Mutational analysis of a nanobody designed against the toxin RelE

The target is the archaeal addiction module toxin RelE: MLNKVLETETFSHLFNTLEREEKEWIKKIIGQLQEDSNVGKPLRFKWFREKKFGGKRLYYLIYEKSGTVLLVAFGAKKEQQKIISHILQNKERYKKIVEN

The starting nanobody, numbered sequentially like the target, is: QLQLVETGGGLVKPGGSLRLSCVVSGFPDDILQLAWVRQAPGKELEWVSDISVNFDVTYYADSVKGRFTISTDNAKNTLYLQMSSLKPEDTAVYYCARLPPGSRNIYDYWGQGTQVTVSS

In silico complex, binder last:
Amino acid sequence: MLNKVLETETFSHLFNTLEREEKEWIKKIIGQLQEDSNVGKPLRFKWFREKKFGGKRLYYLIYEKSGTVLLVAFGAKKEQQKIISHILQNKERYKKIVEN
Amino acid sequence: QLQLVETGGGLVKPGGSLRLSCVVSGFPDDILQLAWVRQAPGKELEWVSDISVNFDVTYYADSVKGRFTISTDNAKNTLYLQMSSLKPEDTAVYYCARLPPGSRNIYDYWGQGTQVTVSS
Repeated sequence: MLNKVLETETFSHLFNTLEREEKEWIKKIIGQLQEDSNVGKPLRFKWFREKKFGGKRLYYLIYEKSGTVLLVAFGAKKEQQKIISHILQNKERYKKIVEN
Repeated sequence: QLQLVETGGGLVKPGGSLRLSCVVSGFPDDILQLAWVRQAPGKELEWVSDISVNFDVTYYADSVKGRFTISTDNAKNTLYLQMSSLKPEDTAVYYCARLPPGSRNIYDYWGQGTQVTVSS
């Protein structure tokens, strides 16, 4: 029932560099994601979603079978296509990490 | 060398409280998730609780929810499990364990364990 919200190592390093307000907002979104994985806007697939914070976006993957949300990126709109391409190229790797 | 060392176990009466500690040392990278896992005599390992260190987000097994509290200190080198309203079925060896990034249920480092016995 309660989703488990995890992060990649890359996201962890990025998170540690963010502004206090950005960190606090992300923690608030994590609370929402724990209760409802449909928070945010689907990008191309229902399992790949984003949530806006000013000019930046939080990107996360939904694994409904295991009740898992994986935080993968946080970045400016201008970087969105690069971020999306990278995540899609690695989707099977992420799945393996999360589900085993 | 990476080490997890549990302390704080002991004998306690039903309804009592204990606080377990796990000192974490020697890790070369960020510790993202730490967990408590227990094993009762003759039983399989049972996940108890884990915490995301960056987010202070906690998760609990249904069997301990409302009675146990997981936390870390400000330096994030000590993991705690505050146990209250203890029951005989909480009798077990309690292990501190680390989950690698993104892992839901695979533990790559374990402590030696500390015994908790709940008995009249």

All structures and changes in binding described here are computed predictions rather than measurements.

1. The nanobody variant D29N/R104P ranks far worse than the starting design. In CDR3, R104 lies against target K4 and S66 and hydrogen-bonds to both and to T68, whereas D29 in CDR1 has no persistent contact. Proline cannot donate hydrogen bonds, which may contribute, but the variant cannot be placed reliably on the target.

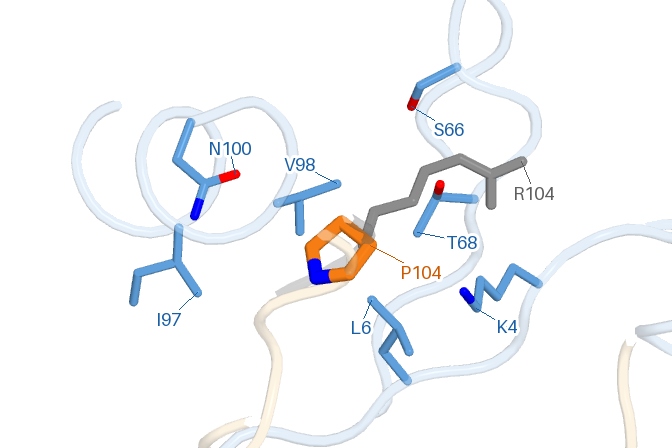
R104P near target K4, S66 and T68, with the old side chain in gray, the new one in orange and target residues in blue. Each close-up shows one of several predicted models, with close polar atoms joined by dashes; the text goes by what most predictions agree on, which may be fewer bonds.

2. With D30S/Q33D/S52N, the modelled interaction gets weaker. Binder N52 gains a hydrogen bond to target E7, but D33 loses the glutamine's light contact with target K4 and L6. Binder S30 only grazes the target helix at S12 and H13. These small changes do not clearly explain the decline, and the starting design is kept.

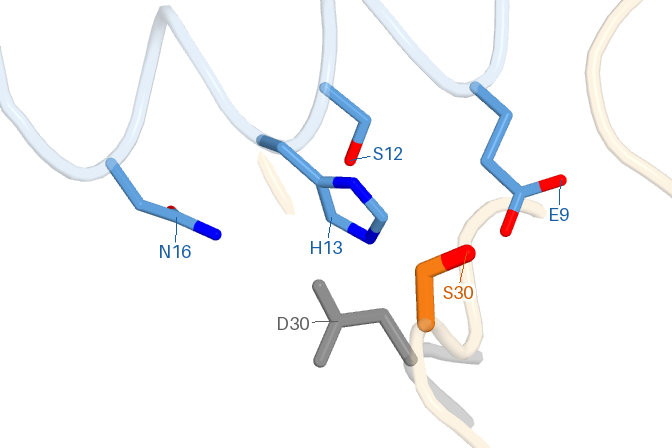
D30S beside target E9, S12, H13 and N16.

3. V57L/P101V/G102S ranks much worse. In the starting CDR3, P101 rests on target T8 and E9, and G102 forms a backbone-to-backbone hydrogen bond with target E7. Binder V57 only brushes target I30 and Q34. Replacing both the rigid proline and the flexible glycine may disturb the loop's fit to the target strand, although no dependable complex emerges to show this.

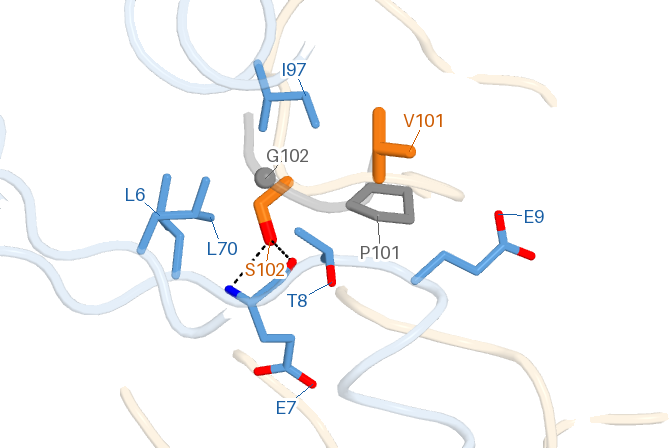
P101V and G102S near target E7, T8 and E9.

4. D30G/S52M/R104E makes the modelled interaction far weaker, leaving the binding geometry uncertain. Binder D30 and S52 have only marginal contacts to lose, with target H13 and E7 respectively. R104E reverses a charge and removes the donor groups facing target S66 and T68, a plausible cost that cannot be separated from the other mutations.

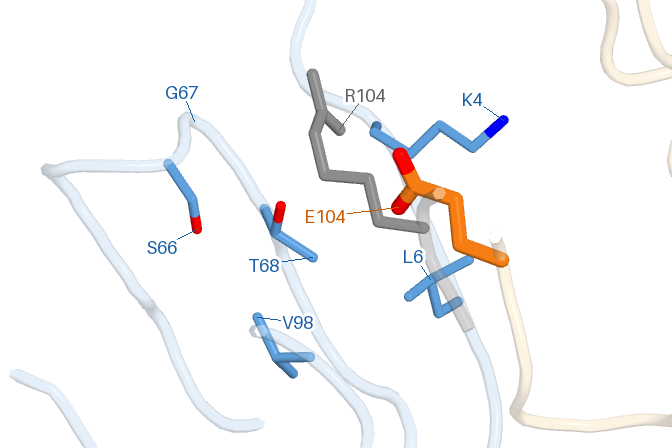
R104E near target K4, S66 and T68.

5. The variant L32N/Q33H/R104P ranks far worse and has no reliable placement. It puts a polar amide where binder L32 leans on target E7 and S12, alters a light contact with target K4 and L6, and removes the arginine's hydrogen bonds. Any of these could contribute.

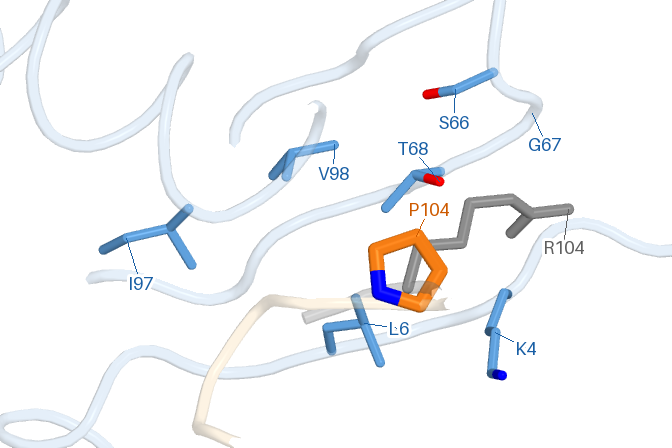
R104P with target K4, L6, S66 and T68.

6. For F55Y/S103F/R104K, the modelled interaction is much weaker. F55 in CDR2 sits among the hydrophobic target residues F11, F15, I30 and L71, alongside E7, where a tyrosine hydroxyl might be costly to bury. S103F adds bulk near target L6 and I97, while R104K keeps the charge but loses the guanidinium group. The new contacts cannot be assigned with confidence.

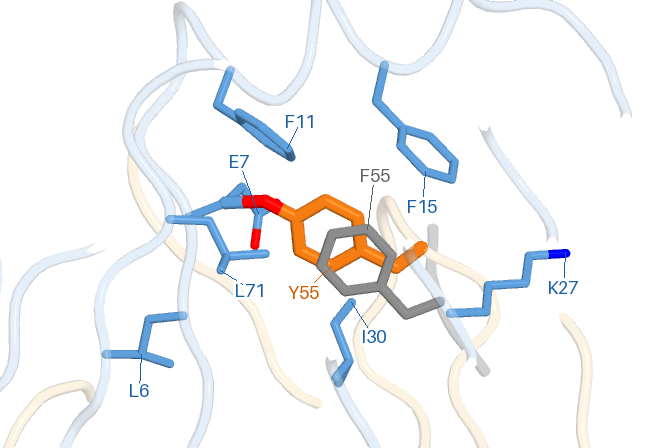
F55Y among target F11, F15, I30 and L71.

7. Q33Y/F55S/R104I ranks far worse, with no trustworthy binding geometry. Serine is too small to cover the hydrophobic target surface occupied by binder F55, and the isoleucine side chain cannot hydrogen-bond to target S66 or T68. Either loss may matter, as may the larger residue at binder position 33.

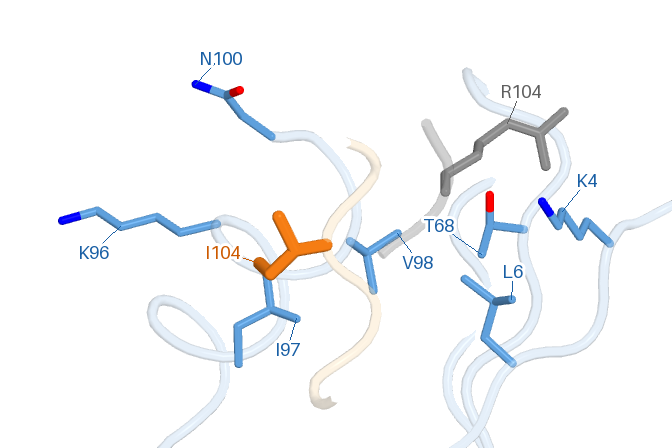
R104I near target K4, L6 and V98, with the variant superimposed on the earlier design's pose.

8. Introducing L32Y/F55Y/L99R greatly weakens the modelled interaction, and the nanobody's position becomes uncertain. Binder L99 has no lasting target contact, whereas L32 and F55 both meet target E7, so larger side chains there could crowd the site. The result is consistent with a cost for F55Y, although neither this variant nor variant 6 isolates it.

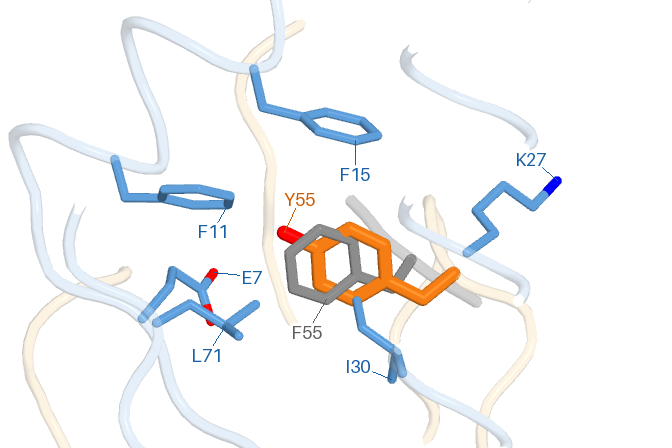
F55Y with target E7, F11, F15 and I30.

9. I31V/L32A ranks better and becomes the best design so far. Binder residue 31 has no regular target contact before or after, and A32 retains only a glancing contact with target E7 where leucine lay against E7 and S12. Elsewhere, binder Y59 gains a hydrogen bond to the backbone of target N3. A less bulky CDR1 may let the nanobody settle more favorably, but neither mutation can be credited alone.

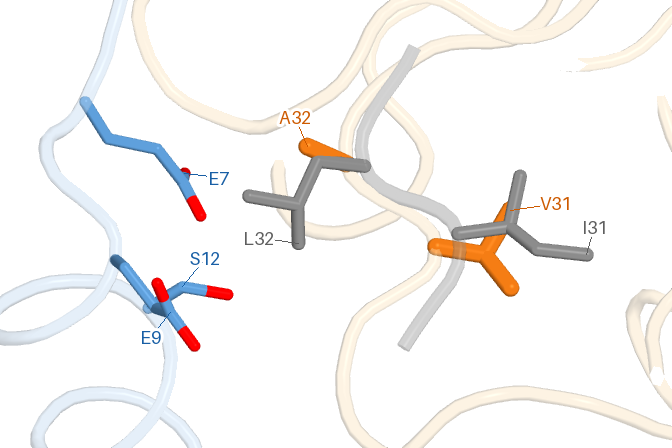
I31V and L32A near target E7, E9 and S12.

10. Added to this design, P28I/D29N/R104P ranks far worse. Binder P28 has no stable contact and D29 only skims target H13, while R104 lies along target K4 and hydrogen-bonds to T68 and the S66 backbone. Losing those bonds is the most visible possible cost, but the new complex is too uncertain to interpret.

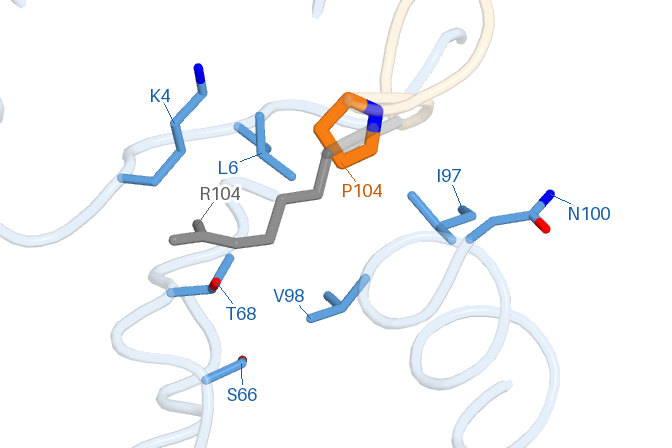
R104P near target K4, S66, T68 and V98.

11. The modelled interaction becomes far weaker with D30G/V31I/R104P, and no reliable arrangement is found. In the best design so far, D30 touches and hydrogen-bonds to target H13, despite lying near the like charge of target E9. Glycine removes that side chain, but its effect is confounded with the loss of binder R104 and the return to I31.

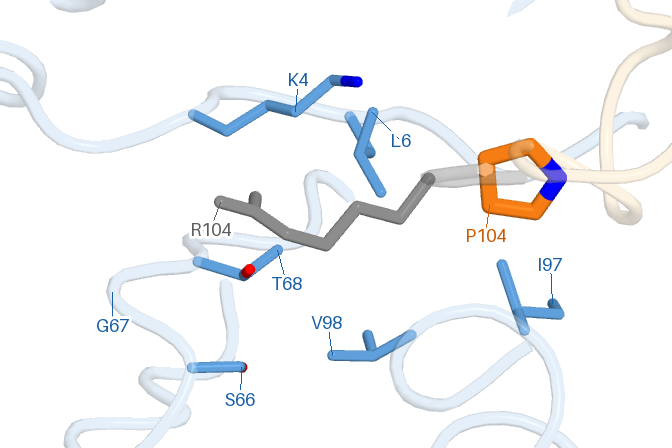
R104P beside target K4, S66, G67 and T68.

12. D29N/T58P/S103Y strengthens the modelled interaction, and all three mutations are carried forward. Where binder S103 only grazed target L6 and I97, Y103 rests against target I97 and N100. Binder N29 brushes target N16 instead of H13, and P58 loses a faint contact with target Q34. The aromatic ring's added surface may outweigh the loss of hydrogen bonds from binder Y59 and R104 to the target backbone at N3 and S66, although it is not tested alone.

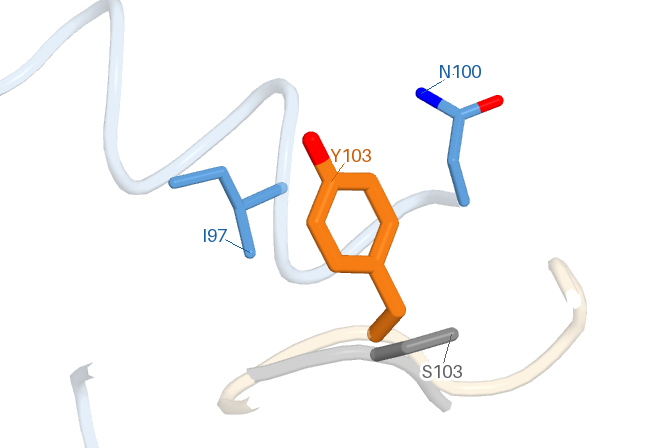
S103Y beside target I97 and N100.

13. P28I/Y103S/R104P ranks far worse than the best design so far. Binder R104 had been touching target K4 and L6 and hydrogen-bonding to T68 and, backbone to backbone, N100. P104 instead lies on target L6 and V98. Binder S103 only skims target L6 and I97, P101 loses target T8, and residue 28 remains without a regular partner. The proline's nonpolar contacts apparently do not make up for the losses in this loop.

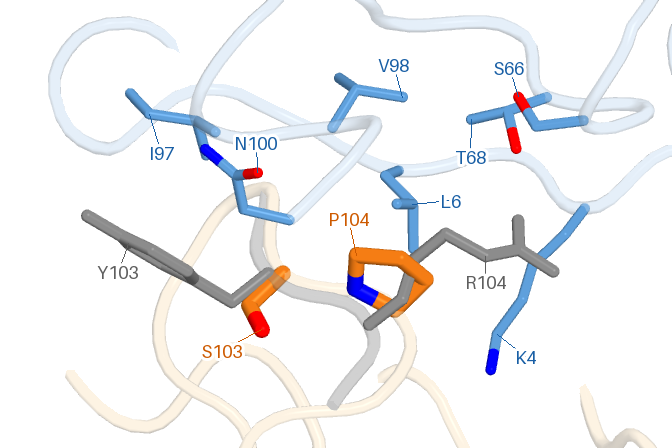
Y103S and R104P near target L6, I97, V98 and N100.

14. With P28I/P100I/R104P, the design ranks worse. Neither binder position 28 nor 100 engages the target persistently, before or after, and P104 again exchanges the arginine's hydrogen bonds for contact with target L6 and V98. Binder A32 settles against target E7, but Y59 loses its hydrogen bond to target Q34 and P101 its contact with target T8. The losses may outweigh the gains, and the variant is set aside.

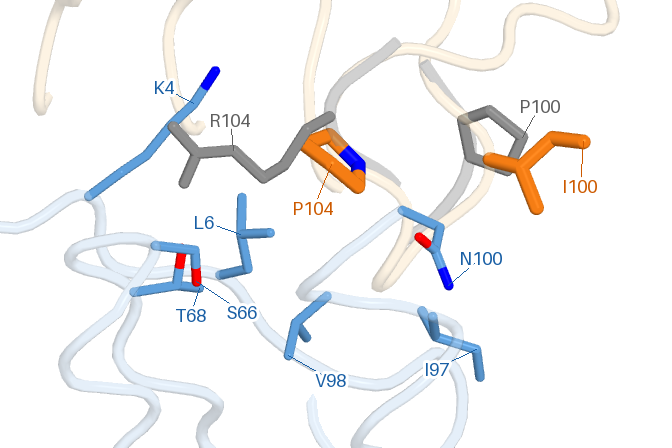
P100I and R104P with target K4, L6, T68 and V98.

15. Y103S/R104P gives a much weaker modelled interaction. Binder P104 meets target L6 and V98, S103 keeps just a trace of the tyrosine's contact with target I97, and P101 again loses target T8. The resemblance to variant 13 indicates that the decline there does not require P28I.

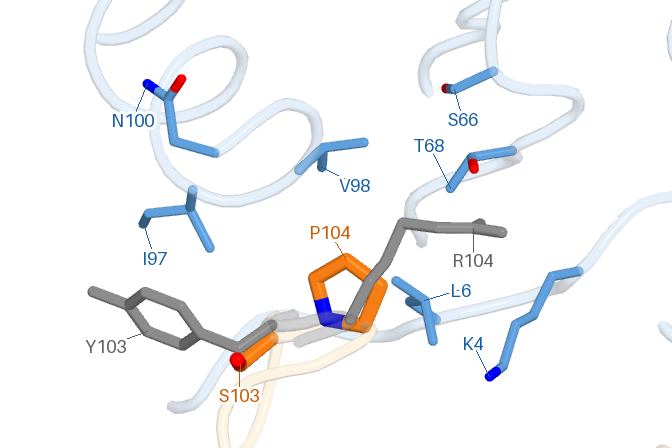
Y103S and R104P beside target L6, T68, I97 and V98.

16. P100I/Y103S/R104P ranks better and becomes the best design so far. Binder P104 lies on target L6 and V98, and S103 now sits against target I97. Binder N105 gains a hydrogen bond to target N100 and A32 rests on target E7, although P101 still loses target T8. Only P100I distinguishes this variant from variant 15, so it accounts for the reversal in this background. Because binder residue 100 has no sustained target contact as proline or isoleucine, the effect is probably indirect: removing one proline may free CDR3 to accommodate another. Variant 14, which also has I28 and Y103 in the binder, shows that this exchange does not always suffice.

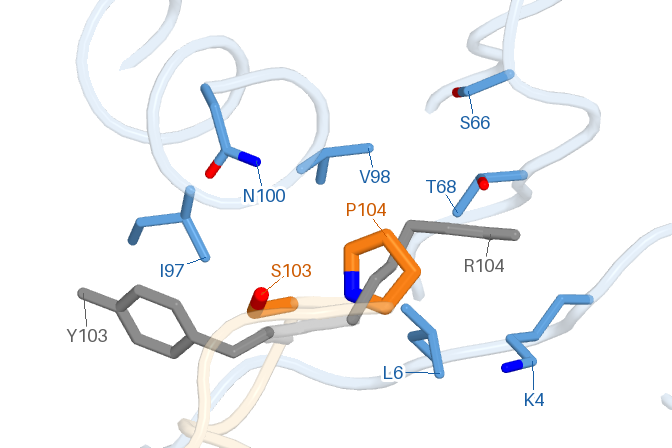
Y103S and R104P with target L6, I97, V98 and N100.

17. Y59D/G102Y/I106N makes the modelled interaction far weaker and yields no dependable complex. Binder Y59 had lain along target K4 and hydrogen-bonded to the V5 backbone, which the shorter aspartate probably cannot reach. Tyrosine at binder position 102 may obstruct the backbone pairing with target E7, and I106N replaces a nonpolar side chain that rested on target N100. Their separate effects are unresolved.

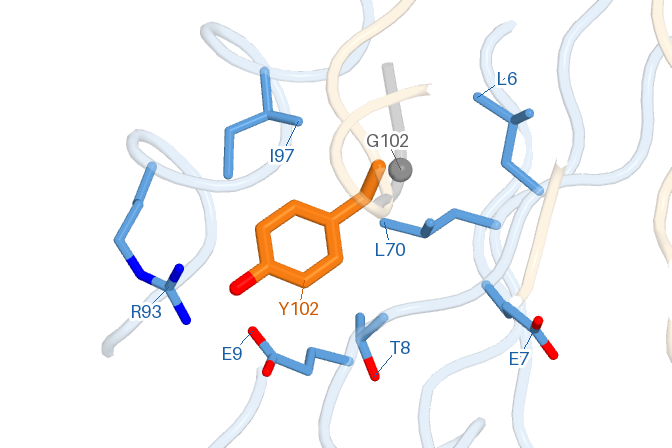
G102Y near target L6, E7, T8 and I97.

The best design overall is variant 16, which carries D29N/I31V/L32A/T58P/P100I/R104P relative to the start, ranks far better than it and has a confidently predicted interface: QLQLVETGGGLVKPGGSLRLSCVVSGFPNDVAQLAWVRQAPGKELEWVSDISVNFDVPYYADSVKGRFTISTDNAKNTLYLQMSSLKPEDTAVYYCARLIPGSPNIYDYWGQGTQVTVSS

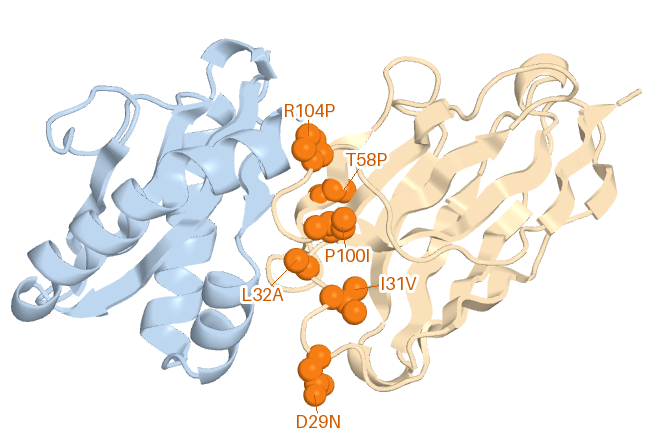
The final complex, with the target in pale blue, the nanobody in pale orange and side chains that differ from the start as orange spheres.

The predictions favor a binder that engages the target strand from K4 to E7 together with the neighboring helices. In CDR2, this means phenylalanine at 55 against target F11, F15, I30 and L71, an amide at 54 hydrogen-bonding to target E7 and S12, an acid at 50 forming a salt bridge with target K4, and tyrosine at 59 reaching the target V5 backbone. Binder D50 and N54 are never mutated, so their roles rest on contacts alone. In CDR1, the smaller pair V31 and A32 is preferred, with D30 hydrogen-bonding to target H13.

In CDR3, the predictions favor proline at 101 against target E9, glycine at 102 paired with the target E7 backbone, and an amide at 105 and isoleucine at 106 meeting target N100. Serine or tyrosine at binder position 103 can cover target I97, depending on the surrounding loop. Binder position 104 takes either a hydrogen-bonding arginine or a proline against target L6 and V98, but proline ranks better only alongside binder I100 and S103. The predictions disfavor R104P outside that combination and, on the evidence of combined mutations only, replacing binder F55, Y59, P101, G102 or I106.